Biochemist: How does a small helical protein grip a site that mixes aromatic rings, aliphatic patches and charged groups? The target is mycothiol acetyltransferase from Actinomycetes, and the design is a 79-residue minibinder.

The target sequence is: MVKEDRRRQVVIRRADHPGDLGWVVMAHGELYARQFGFTSDFEAIVAKIVADYAAKGSSATEAAWIAEADGERAGCVFLVAADQPGVAKLRVLLVTPAARGLGLGTRLVERSLAFAREAGYRRVTLWTTDQQVSARRIYEHFGFTLTDEAPHHGFGQDLVSETWDLDLGDIAG

The starting binder is: GETMTEAEFNEGFDRFYAAFNLMFELLDAPEEATERQVRSARRQLRALARFFRVNGMEDAYRRVEAMIDDLQANVRRRQ

Structural biologist: It must cover the greasy surface while giving buried polar groups partners. Every structure and binding change here is computed, not measured. Substituted residues are the binder's, and the partners they touch are the target's.

Biochemist: Binder Y17 hydrogen-bonds to target H28 and the L93 backbone, and packs against V92. What is the verdict on Y17->M?

Structural biologist: Unfavourable; predicted binding goes down, and no reliable pose emerges. Methionine lacks the ring and hydroxyl that probably anchor this position.

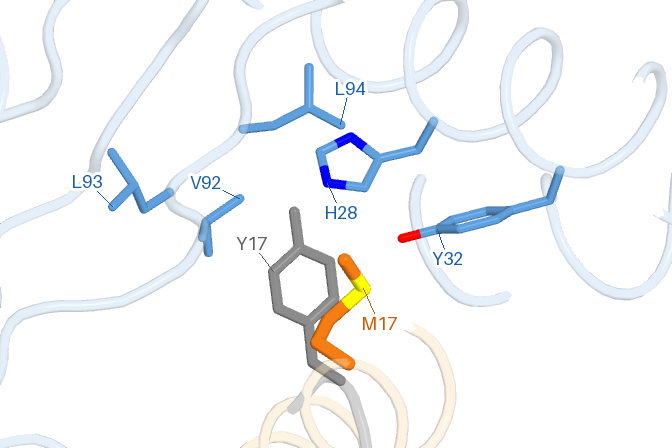
Y17->M near target H28, V92 and L93, with the old side chain gray, the new one orange and target residues blue. Each close-up shows one of several predicted models, with close polar atoms joined by dashes; the text counts only contacts that most of the models share.

Biochemist: A18 touches T128, E25 hydrogen-bonds to V133 and S134, and R43 grazes D158 and V160. Do A18->L, E25->I and R43->Y make the binder stick better?

Structural biologist: No, they worsen predicted binding and leave the pose uncertain. Isoleucine cannot replace E25's hydrogen bonds, though any of the three could be responsible.

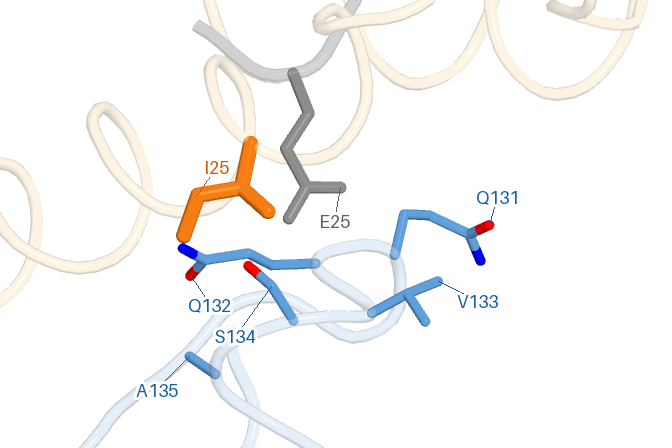
E25->I near target Q132, V133 and S134, with the variant laid onto the earlier pose.

Biochemist: R15 lies against W127 and L159 and hydrogen-bonds to S161. Does R15->K hold the target more firmly?

Structural biologist: No, about as firmly in the model. Lysine keeps the packing and hydrogen-bonds to H152 instead, apparently an even trade.

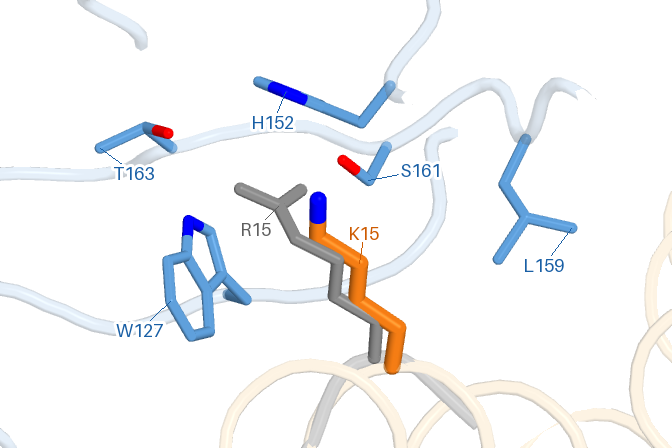
R15->K among target W127, H152, L159 and S161.

Biochemist: F9 contacts I45, K48 and I49; L22 contacts T129 and Q131; L27 contacts F36. Would binding suffer with F9->M, L22->F and L27->F?

Structural biologist: Yes, it is predicted to suffer. The new rings might crowd the interface, but without a dependable pose the cause stays open.

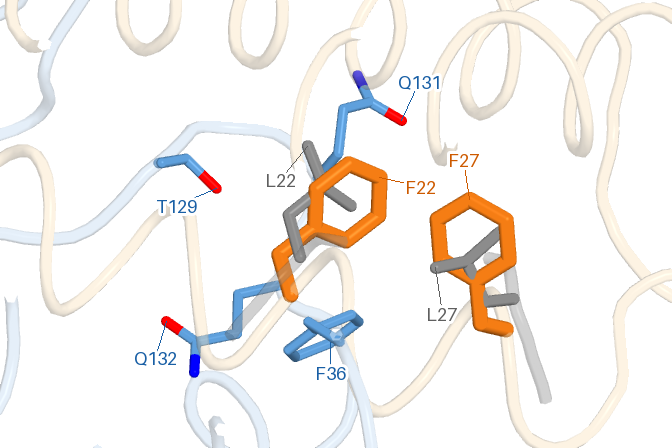
L22->F and L27->F near target F36, T129 and Q131.

Biochemist: F20 sits against the target's aromatic Y32, F38 and F42. How do you judge F20->M?

Structural biologist: Favourable; predicted binding rises greatly, and this becomes the current lead. M20 touches Y32, F36 and F38, while binder F16 leaves F155 for Y32, F38 and F42. A flexible thioether probably lets both side chains settle among the rings.

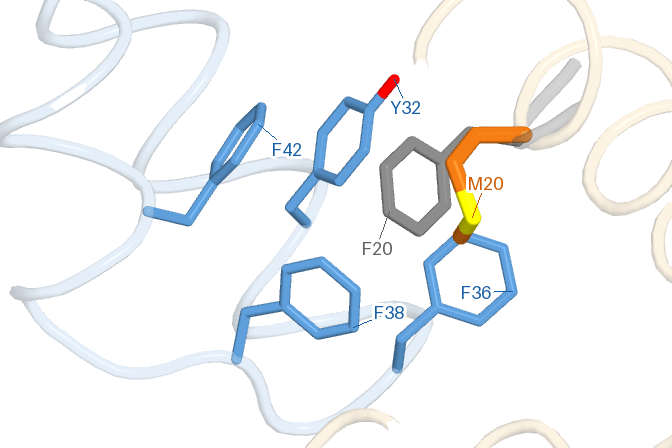
F20->M beside target Y32, F36, F38 and F42.

Biochemist: In that lead, A60 rests on F38. Does A60->S improve the grip?

Structural biologist: No, predicted binding is far worse. Serine only brushes D41, and binder M57 loses F38 and F42. That repacking may matter more than the hydroxyl itself.

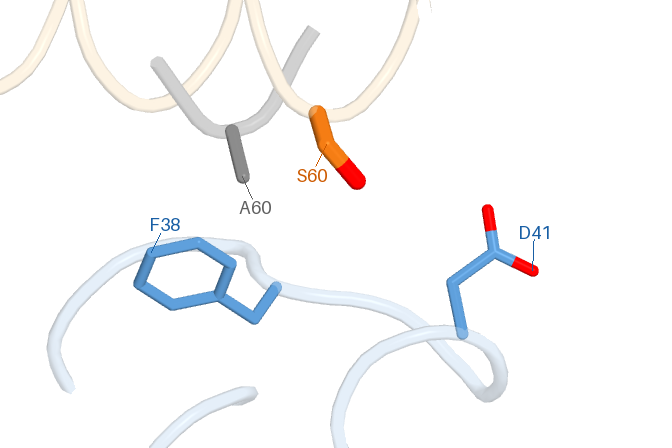
A60->S near target F38 and D41.

Biochemist: E11 touches W127, Y17 bonds to H28 and L93, and R63 bonds to the G37 backbone. Is the target held more firmly with E11->K, Y17->W and R63->M?

Structural biologist: No, far less firmly by prediction, with no trustworthy pose. Losing the tyrosine hydroxyl is again a suspect, but this round does not isolate it.

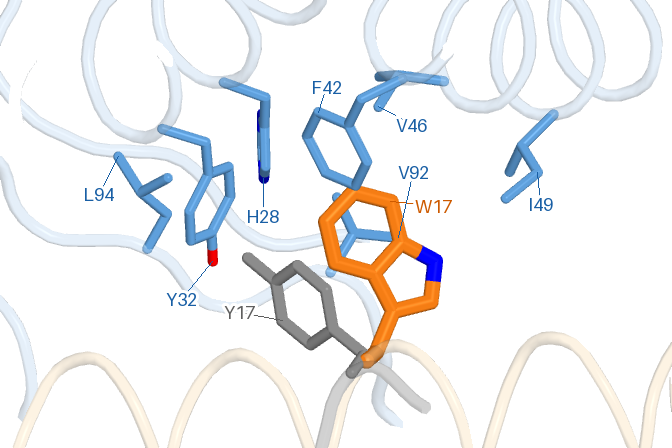
Y17->W near target H28, Y32 and V92.

Biochemist: M57 packs against F38, F42 and I45. Would M57->Y harm binding?

Structural biologist: Yes, modelled binding suffers badly. Tyrosine keeps only I45, and binder N55 loses that residue. The rigid ring seems unable to reach where methionine does.

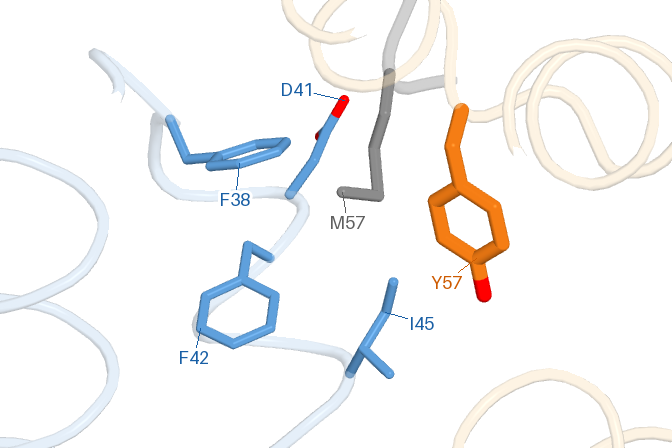
M57->Y near target F38, F42 and I45.

Biochemist: D14 forms salt bridges with K89 and R91, L27 touches F36, and V64 touches F36 and F38. Your verdict on D14->W, L27->N and V64->I?

Structural biologist: Unfavourable; predicted binding falls steeply. W14 packs against I49, R91, V92 and W127, N27 hydrogen-bonds to Q35, and I64 keeps only F38. The new contacts probably cannot repay the lost salt bridges and F36 coverage.

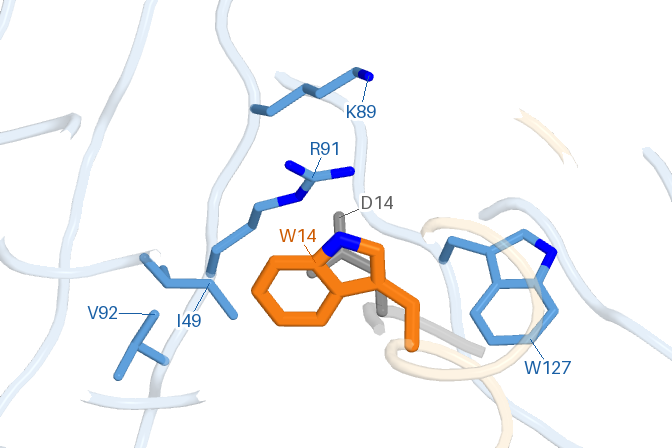
D14->W among target K89, R91, V92 and W127.

Biochemist: Y17 has its hydrogen bonds, D28 pairs with R100, and Q44 bonds to the V160 backbone. Do Y17->M, D28->Q and Q44->M help the binder stick?

Structural biologist: No, predicted binding is much worse. M17 touches only Y32, Q28 hydrogen-bonds to R100, and M44 rests on L159. All three give up polar interactions, and Y17->M has already been unfavourable alone.

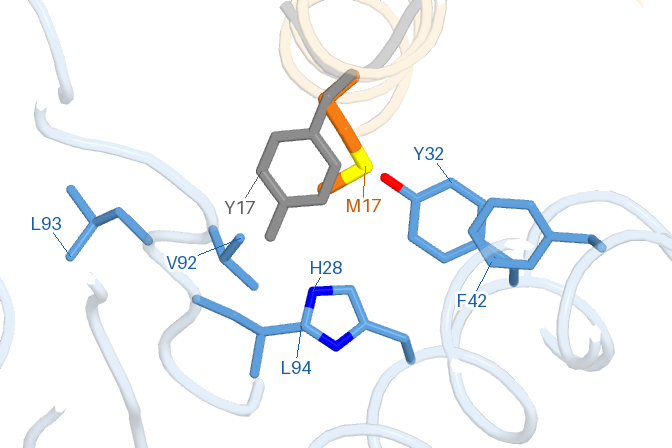
Y17->M near target H28, Y32, V92 and L93.

Biochemist: E6 sits near the like-charged D52, D14 pairs with K89 and R91, and R15 touches W127 and S161. Do E6->K, D14->Q and R15->F give a firmer hold?

Structural biologist: No, a far looser one is predicted. K6 meets another like charge, target K56; Q14 hydrogen-bonds to K89; F15 shifts to T129, F155 and L159. Neutralising D14 is a plausible cost, though not separable from the others.

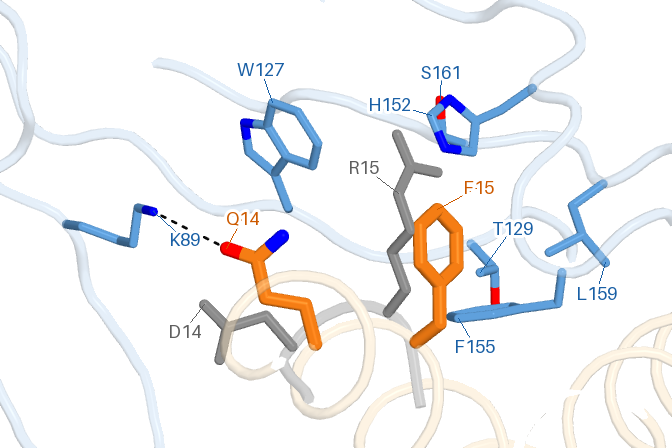
R15->F and D14->Q near target K89, W127, F155 and L159.

Biochemist: N10 hydrogen-bonds to R91, F16 packs against Y32, F38 and F42, and Q37 bonds to the Q131 backbone. Would binding suffer with N10->V, F16->G and Q37->M?

Structural biologist: Yes, severely in the prediction, and the pose is unresolved. Glycine removes a ring and tends to destabilise helices, while the other two remove hydrogen-bonding groups; each could contribute.

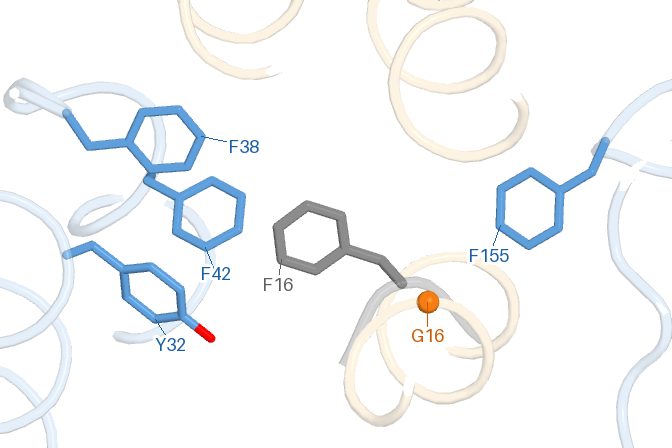
F16->G near target Y32, F38 and F42.

Biochemist: R36 touches Q131, N55 touches I45, and M57 spans F38, F42 and I45. How do R36->H, N55->L and M57->L fare?

Structural biologist: Unfavourably; computed binding drops sharply. H36 hydrogen-bonds to Q131 and L55 keeps I45, but L57 reaches only D41 and I45. Like tyrosine, it misses both phenylalanines, which may explain part of the loss.

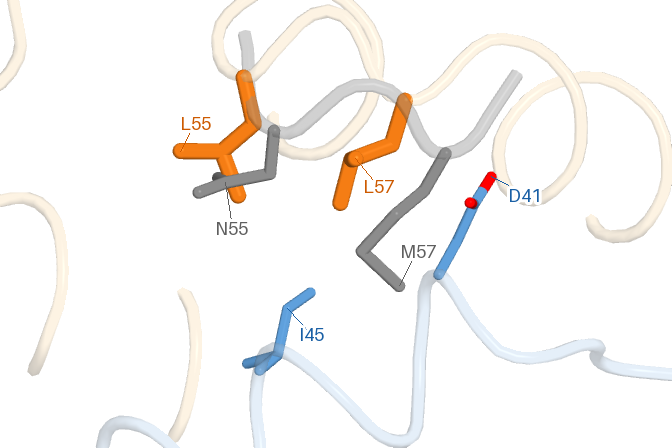
M57->L and N55->L near target D41 and I45, with the old binder laid onto the new pose.

Biochemist: F24 packs against L31, Y32, Q35 and F36, A49 has no stable partner, and A60 rests on F38. Do F24->M, A49->E and A60->S make it stick better?

Structural biologist: Yes, they improve predicted binding, and all three enter the current lead. M24 keeps the same partners, E49 has none, and S60 now stays on F38. Binder E11 gains a hydrogen bond to the H153 backbone. No single substitution can take credit, and since A60->S alone was very unfavourable, its effect may depend on context.

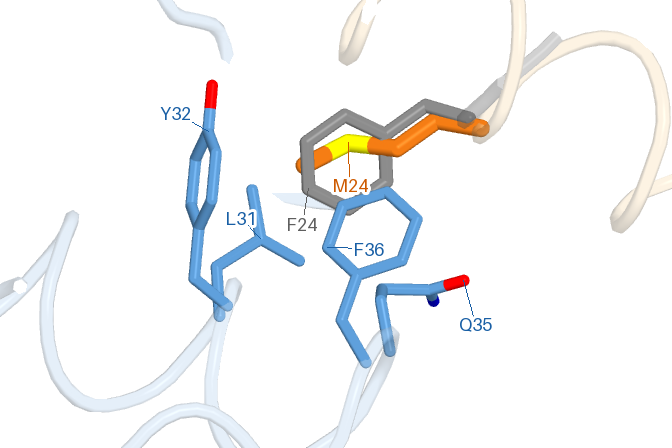
F24->M against target L31, Y32, Q35 and F36.

Biochemist: L48 touches F155 and L159. Does L48->K bind the target more firmly than this lead?

Structural biologist: No, about equally in the model. Lysine finds no lasting partner, so the leucine's packing seems dispensable.

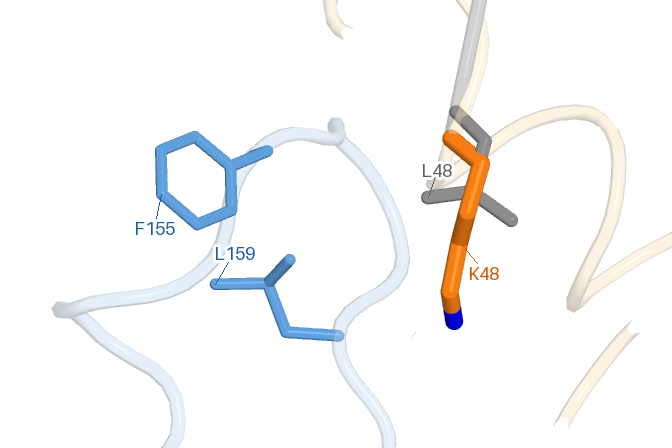
L48->K near target F155 and L159.

Biochemist: R15 contacts W127, L159 and S161 here. Would R15->K hurt in this background?

Structural biologist: No, predicted binding holds steady. Lysine keeps only W127, and binder E11 loses H153, suggesting that neither the S161 nor the H153 hydrogen bond is essential.

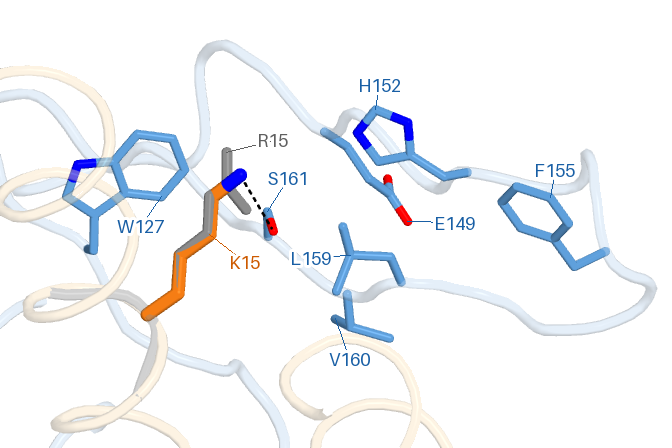
R15->K near target W127, L159 and S161.

Biochemist: N21 makes a backbone hydrogen bond with Q132, R43 grazes D158, and L48 touches F155 and L159. What verdict for N21->E, R43->M and L48->R?

Structural biologist: Neutral; predicted binding is flat, so the lead stands. E21 only skims L93 and Q132, M43 packs against D158, and R48 forms a salt bridge with E162. Gains and losses may cancel.

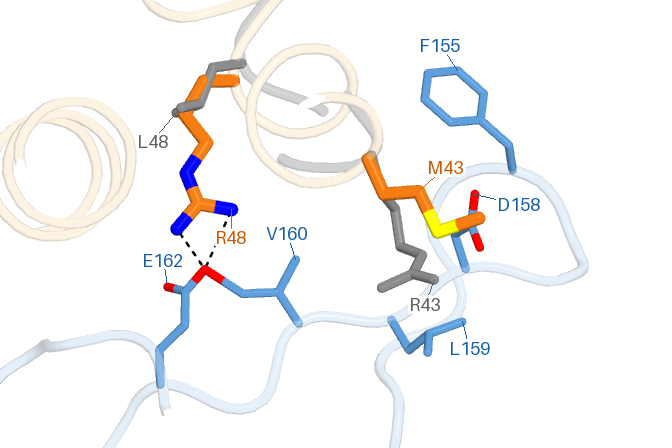
L48->R and R43->M near target F155, D158, L159 and E162.

Biochemist: Which design comes out best overall?

Structural biologist: The one carrying F20->M, F24->M, A49->E and A60->S. It is predicted to bind far better than the start, with a confidently modelled interface.

Its sequence is: GETMTEAEFNEGFDRFYAAMNLMMELLDAPEEATERQVRSARRQLRALERFFRVNGMEDSYRRVEAMIDDLQANVRRRQ

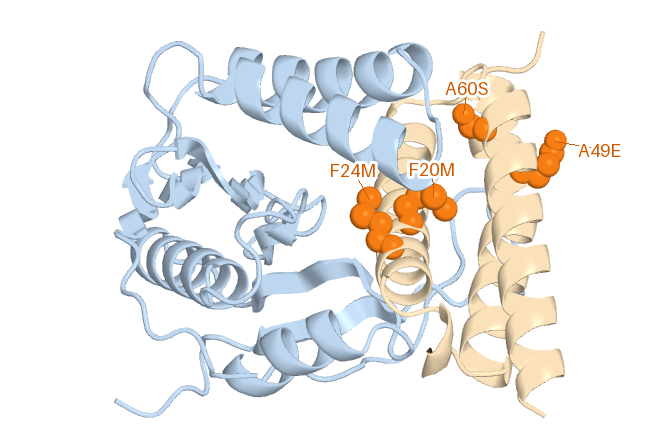
The final complex, with the target pale blue, the binder pale orange and side chains that differ from the start as orange spheres.

Biochemist: What does this target want from a binder?

Structural biologist: The predictions favour flexible hydrophobic side chains against its aromatic patch of Y32, F36, F38 and F42. Methionine at binder positions 20 and 57 has the clearest support, with F16 and M24 packing on the same patch.

They also favour keeping polar anchors, above all binder Y17 for target H28 and the L93 backbone. An acid at 14 for K89 and R91, and E25 for V133 and S134, look useful too, though the evidence comes only from combined substitutions. Position 15 accepts arginine or lysine, and 48 tolerates a positive charge.

The predictions argue against a rigid ring at 57, against serine at 60 without its accompanying substitutions, and against trading hydrogen bonds or salt bridges for hydrophobic bulk.